Interviewer: How does an antibody grip a mostly helical surface where a loop sets opposite charges side by side, close to exposed hydrophobic side chains? That is the problem posed by this site on a DUF7673 domain-containing protein from Pseudomonadaceae.

The target sequence: MGRSISATLAKALAYQLQRPAIVIAGEQALHRLIPVALRDSGQSRVIGRLLLNLYDGSAYPFDLTELRLLDLELFEDSLRVLMLDYSPEVNVHERVPNGTAIWQRLIALWAPAAVTK

The starting antibody Fv: VH: EVKLVESGGGLVKPGGSLKLSCAASGFTFSDYLMSWVRQSPEKRLEWVAEVWVITSKKYYPDTVTGRFTISRDNAKNILYLEMSSLRSEDTAMYYCTRDIDAKDSDRALAYWGQGTLVTVSA VL: DILLTQSPASLSASVGETVTITCRASENVLNELAWYQQKQGKSPQLLVYNADNLFEGVPSRFSGSGSDTQFSLKINTLQPEDFGTYYCQHFLILPETFGGGTKLEIK

Designer: All structures and outcomes here come from computation, not from experiment. HC and LC mark the antibody's heavy and light chains, unmarked residues belong to the target, and numbering is sequential along each chain.

At the start, HC Trp52 lies against Arg39, Asp40 and Leu109, while the backbones of HC Val53 and HC Ile54 hydrogen-bond to Asp40. LC Glu32 forms a salt bridge with Arg39, and CDR-L3 rests on the helix carrying Ala101, Ile102 and Arg105.

Interviewer: What happens in the first round, with LC Leu92→Ala in CDR-L3?

Designer: The modelled interaction gets much weaker. The leucine sits against Ile102, and with alanine no reliable binding arrangement emerges. A methyl group is probably too short to preserve that hydrophobic contact.

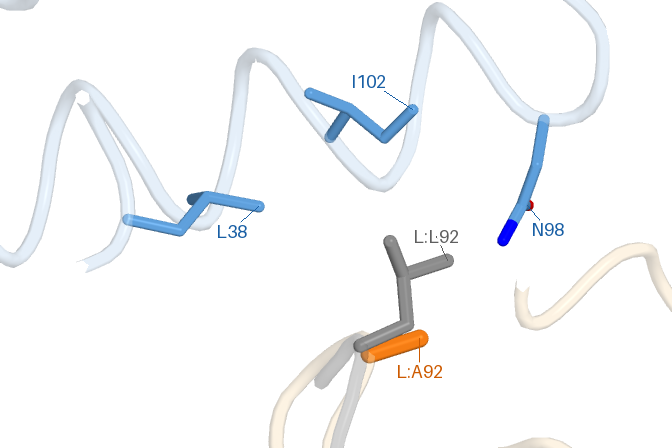
LC Leu92→Ala near Leu38, Asn98 and Ile102, with the old side chain gray, the new one orange and target residues blue. The close-ups each come from a single predicted structure, whose polar contacts are dashed; some don't hold up in repeat predictions, and the text doesn't count them.

Interviewer: And reversing a charge in CDR-H3, with HC Lys103→Asp?

Designer: The prediction hardly moves. Lysine only grazes Asp40 and Ser41, and aspartate grazes just Ser41. The position seems too peripheral for its charge to matter, and lysine stays.

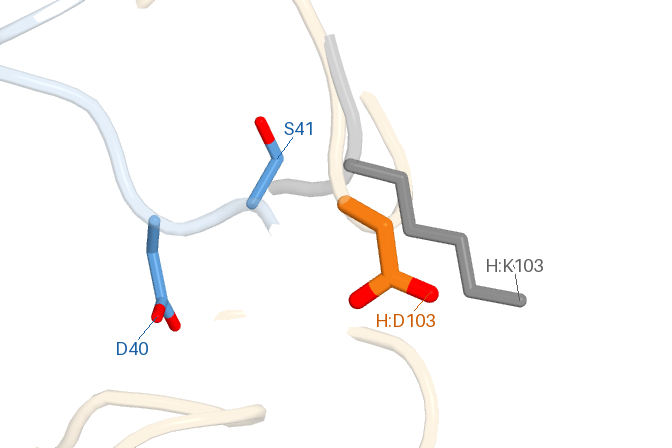
HC Lys103→Asp beside target Asp40 and Ser41.

Interviewer: What about HC Arg107→Pro in the same loop?

Designer: It is level with the starting design in silico and is not kept. Proline makes fuller contact with Arg39, which gains salt bridges to HC Asp99 and LC Glu96. However, Arg39 loses its bridge to LC Glu32 and its hydrogen bond to the HC Ser105 backbone, so gains and losses may cancel.

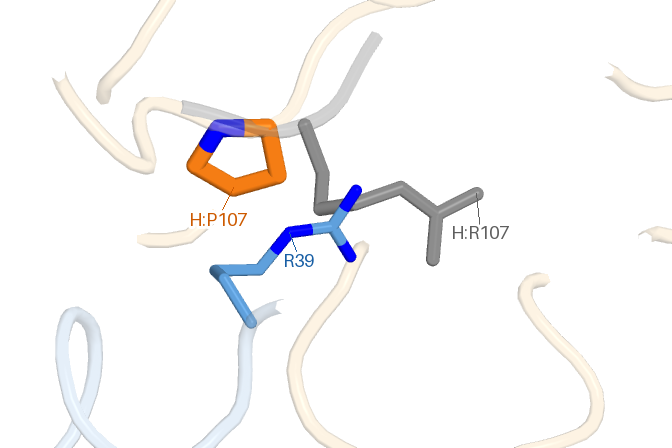
HC Arg107→Pro next to target Arg39.

Interviewer: How does HC Ile54→Val/HC Ser105→Asn/HC Asp106→Pro/LC Ile93→Pro fare?

Designer: It underperforms badly in silico. The original residues touch the Arg39 to Ser41 loop, Ala101 and Arg105, whereas the variant cannot be placed with confidence. Proline restricts the backbone, so two of them could distort the binding loops, but no single change can be blamed.

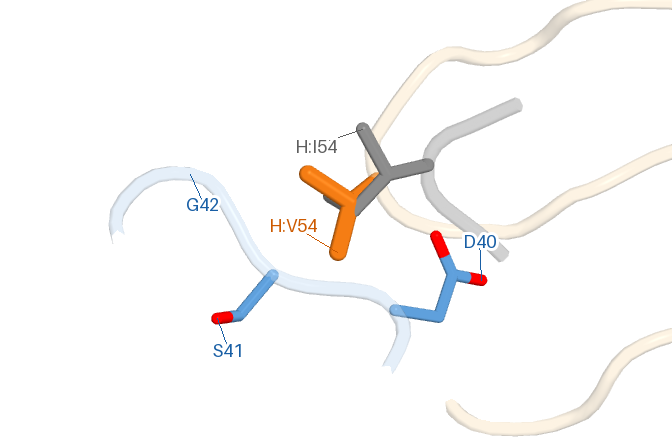
HC Ile54→Val with target Asp40, Ser41 and Gly42.

Interviewer: What does HC Thr55→Phe do in CDR-H2?

Designer: The modelled interaction gets stronger, making this the best design so far. Threonine touches Trp110, while phenylalanine reaches Arg45, and HC Trp52 and HC Ile54 take up contact with Trp110. An aromatic ring offers a broad surface to an arginine side chain, which may outweigh losses such as the hydrogen bond from HC Lys57 to the Ala108 backbone.

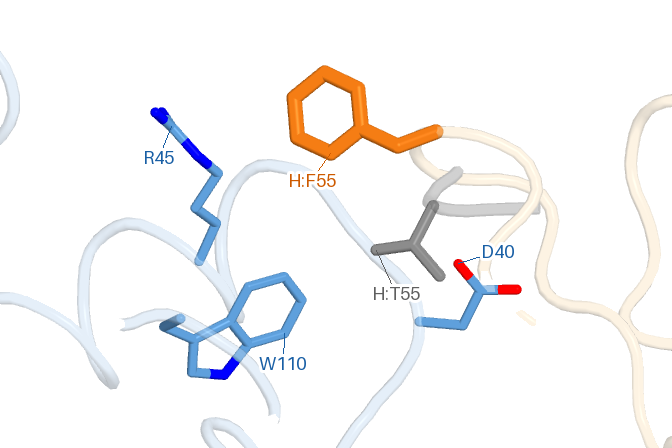
HC Thr55→Phe among target Asp40, Arg45 and Trp110.

Interviewer: And next door, HC Ile54→Arg?

Designer: Predicted binding is essentially unchanged, so isoleucine stays. Arginine keeps the backbone hydrogen bond to Asp40, which needs no particular side chain. It trades packing against Asp40, Arg45 and Trp110 for Ser41, while HC Phe55 picks up Trp110 and perhaps compensates.

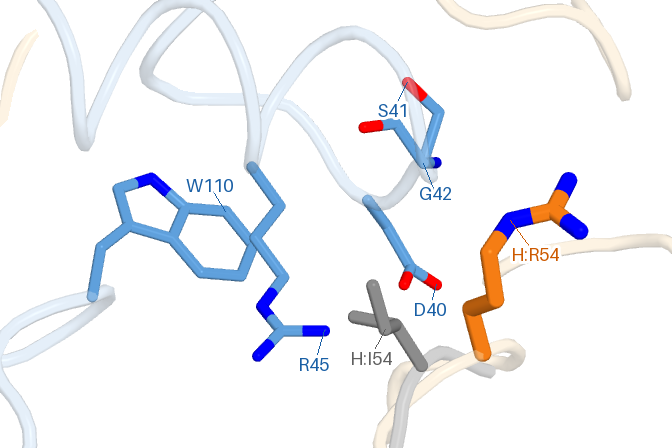
HC Ile54→Arg with target Asp40, Ser41, Arg45 and Trp110.

Interviewer: What comes of HC Trp52→Asn/HC Arg107→Asn/LC Ile93→Val/LC Glu96→Ile?

Designer: A far weaker modelled interaction, with no dependable pose. In the best design so far, HC Trp52 spans Arg39, Asp40, Leu109 and Trp110, an area asparagine could hardly cover. That is a plausible cause, though the other changes, including those facing Arg39 and Arg105, may contribute.

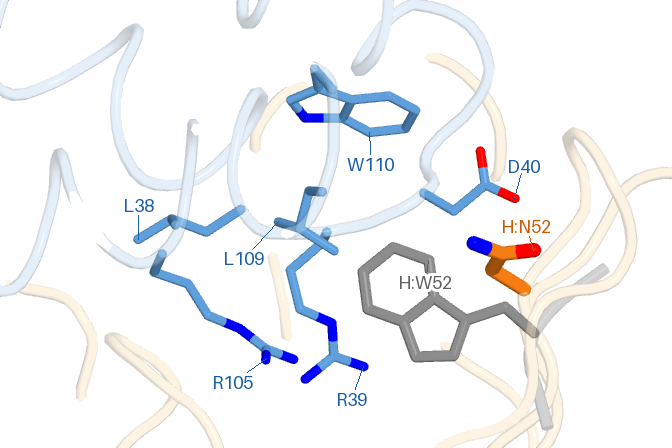
HC Trp52→Asn facing target Arg39, Asp40, Leu109 and Trp110.

Interviewer: How about LC Leu92→Tyr?

Designer: It underperforms by a wide margin in silico. Leucine's contact with Ile102 gives way to a complex too uncertain to interpret. Since alanine also does poorly, I infer that this position depends on leucine's size and shape.

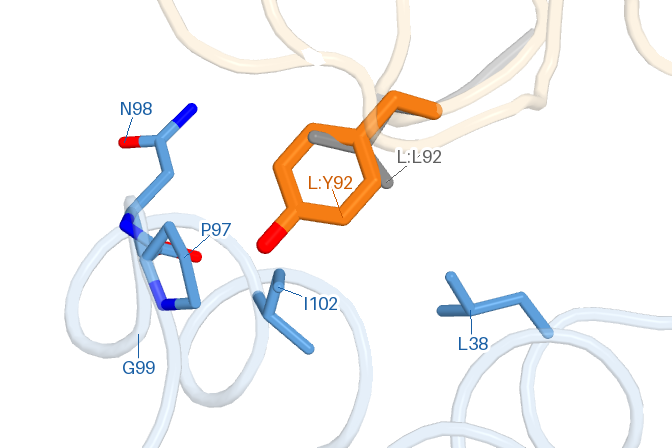
LC Leu92→Tyr laid onto the earlier design's pose, near target Leu38, Pro97, Asn98 and Ile102.

Interviewer: And HC Tyr59→Phe/HC Asp106→Ser/LC Asn28→Ser/LC Leu92→Trp?

Designer: The modelled interaction again becomes much weaker, and no trustworthy structure results. Beforehand, HC Tyr59 touches Leu109, and LC Asn28 meets Pro97 and bonds through its backbone to Asn98. A bulky tryptophan beside Ile102 fits the pattern at LC 92, but this round does not isolate it.

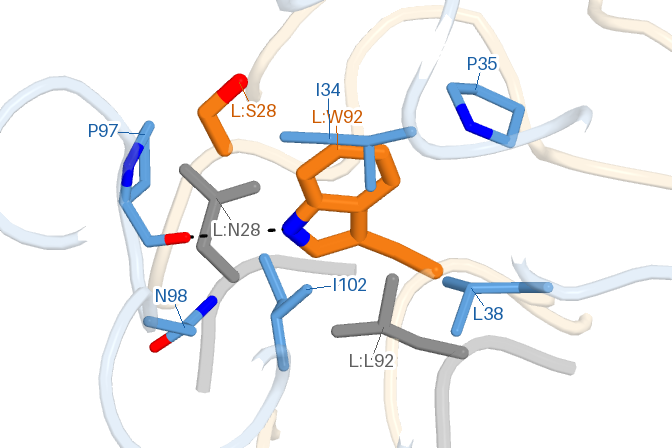
LC Leu92→Trp/LC Asn28→Ser near target Leu38, Pro97, Asn98 and Ile102.

Interviewer: What follows from LC Ile93→Leu in CDR-L3?

Designer: It outperforms the best design so far in silico and is carried forward. Both isomers lie against Ala101 and Arg105, so the local contacts do not explain the gain. Across the interface, HC Phe55 adds Ser41 and Trp110, suggesting that the different branching lets the antibody settle a little differently.

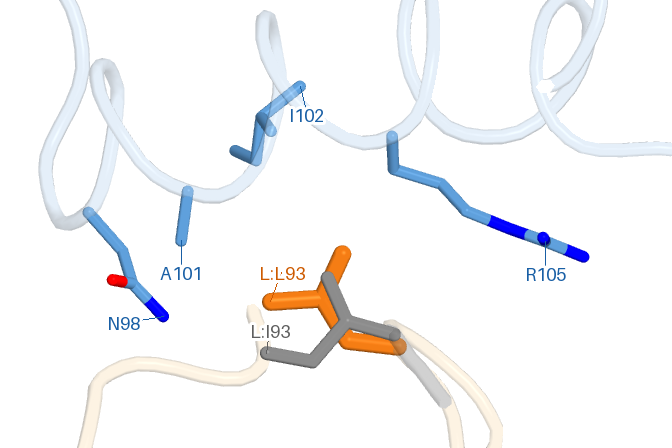
LC Ile93→Leu beside target Ala101, Ile102 and Arg105.

Interviewer: What about HC Tyr59→Phe alone, in CDR-H2?

Designer: It makes no clear computed difference, and tyrosine remains. The ring keeps its contact with Arg105 and adds Leu109, while HC Phe55 loses Ser41 and Trp110. The hydroxyl appears dispensable.

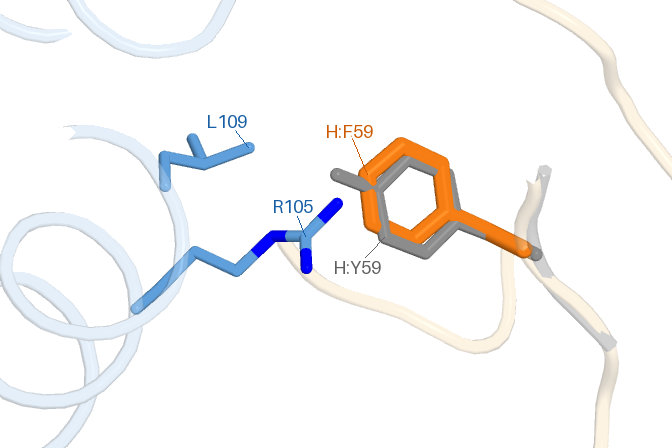
HC Tyr59→Phe with target Arg105 and Leu109.

Interviewer: How does the pair HC Ile54→Arg/LC Glu96→Tyr do?

Designer: The modelled interaction strengthens, and both changes are kept. Arginine retains the contacts with Asp40 and Ser41 and adds a hydrogen bond to the Asp40 backbone. LC Tyr96, like the glutamate before it, has no lasting target contact. Meanwhile, HC Asp104 loses a hydrogen bond to Gln43 and comes close to the similarly charged Asp40.

Arginine alone is neutral in the earlier round, so the gain may depend on an indirect effect of the tyrosine or on the LC Leu93 background.

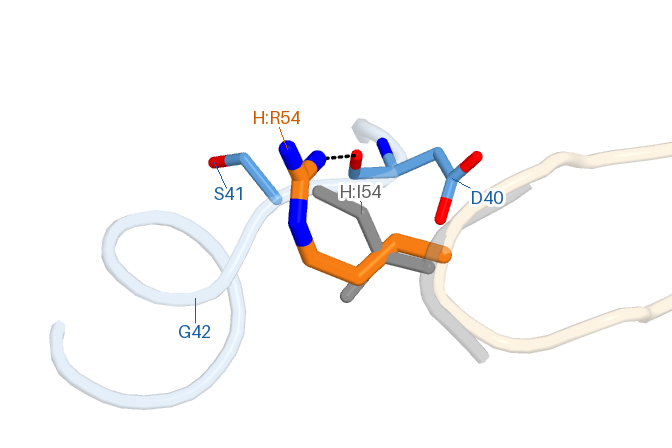
HC Ile54→Arg alongside target Asp40, Ser41 and Gly42.

Interviewer: And HC Leu33→Val in CDR-H1?

Designer: It roughly ties in silico and is not adopted. Valine touches Asp40, where leucine makes no consistent contact, and the close approach of the HC Asp104 and Asp40 charges disappears. These contacts look helpful but do not explain the flat result.

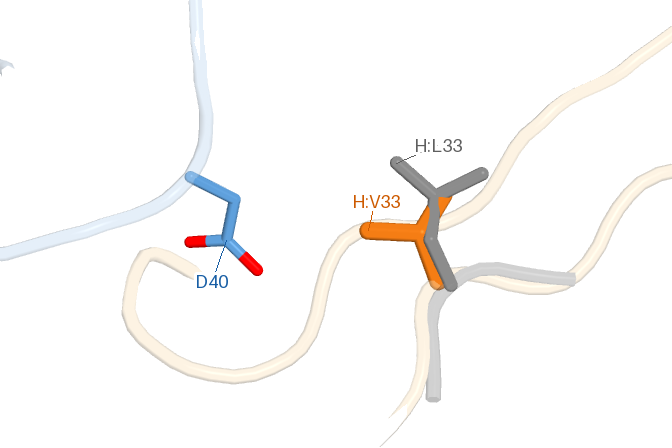
HC Leu33→Val near target Asp40.

Interviewer: What happens with HC Leu33→Val/HC Asp104→Tyr/HC Arg107→Lys/HC Leu109→Tyr?

Designer: This set outperforms the best design so far in silico, and all four are carried forward. In CDR-H3, HC Tyr104 replaces a negative charge near Asp40 with a ring that reaches Val36, Gln43 and Leu74 and hydrogen-bonds to Asp71. HC Lys107 leans on Arg39, which the arginine only brushes. HC Val33 meets Asp40, and HC 109 has no persistent target contact before or after.

Tyrosine's ring and hydroxyl suit the mixed patch opposite HC 104, making it an attractive explanation, but only the valine has a round of its own, and it is neutral there.

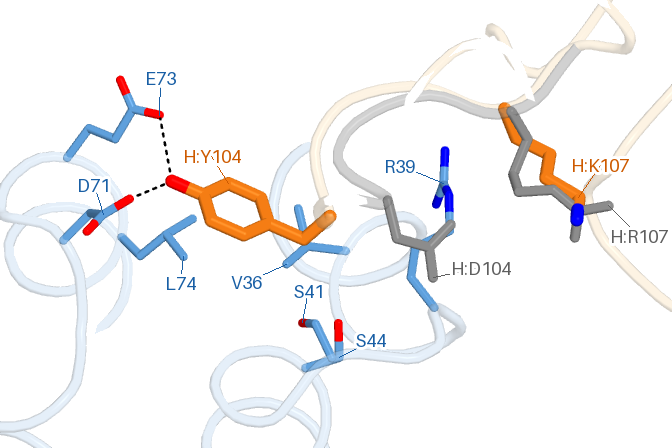
HC Asp104→Tyr/HC Arg107→Lys among target Val36, Arg39, Asp71 and Leu74.

Interviewer: What does LC Glu27→Asp do in CDR-L1?

Designer: The modelled interaction holds steady, and glutamate stays. The shorter side chain loses the hydrogen bond to Asn98, while HC Tyr104 gains contact with Arg39. That bond may be worth little, or its loss may be offset.

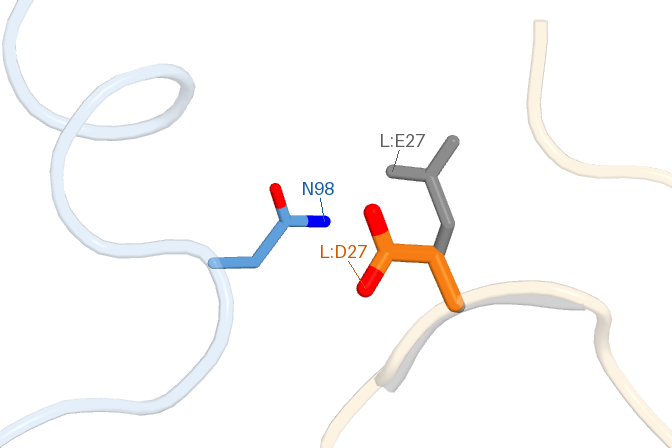
LC Glu27→Asp beside target Asn98.

Interviewer: Which design is best overall?

Designer: The one carrying HC Leu33→Val/HC Ile54→Arg/HC Thr55→Phe/HC Asp104→Tyr/HC Arg107→Lys/HC Leu109→Tyr/LC Ile93→Leu/LC Glu96→Tyr. It far outperforms the start in silico, and its interface is predicted with confidence.

Its sequence: VH: EVKLVESGGGLVKPGGSLKLSCAASGFTFSDYVMSWVRQSPEKRLEWVAEVWVRFSKKYYPDTVTGRFTISRDNAKNILYLEMSSLRSEDTAMYYCTRDIDAKYSDKAYAYWGQGTLVTVSA VL: DILLTQSPASLSASVGETVTITCRASENVLNELAWYQQKQGKSPQLLVYNADNLFEGVPSRFSGSGSDTQFSLKINTLQPEDFGTYYCQHFLLLPYTFGGGTKLEIK

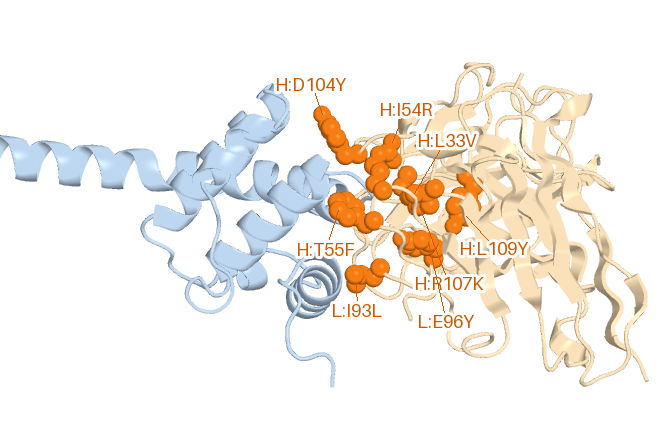
The whole final complex, with the target pale blue, the antibody pale orange and side chains that differ from the start as orange spheres.

Interviewer: So what does this target want from a binder?

Designer: The predictions favor a CDR-H2 that holds Asp40 through backbone hydrogen bonds from HC 53 to 55. Aromatics flank that grip, with HC Trp52 covering Arg39, Leu109 and Trp110, and HC Phe55 reaching Arg45. On the light chain, they favor leucine at LC 93 against Ala101, Ile102 and Arg105, and keeping leucine at LC 92. LC Leu30 supplies hydrophobic contact with Ile34 and Pro35, while LC Glu32 pairs with Arg39.

Arginine at HC 54 and tyrosine at HC 104, directed toward Asp40 and Asp71 respectively, are favored only as parts of combinations. The predictions argue against much smaller or aromatic side chains at LC 92. Less certainly, because the evidence comes from grouped changes, they also discourage shrinking HC Trp52 or placing prolines at HC 106 and LC 93.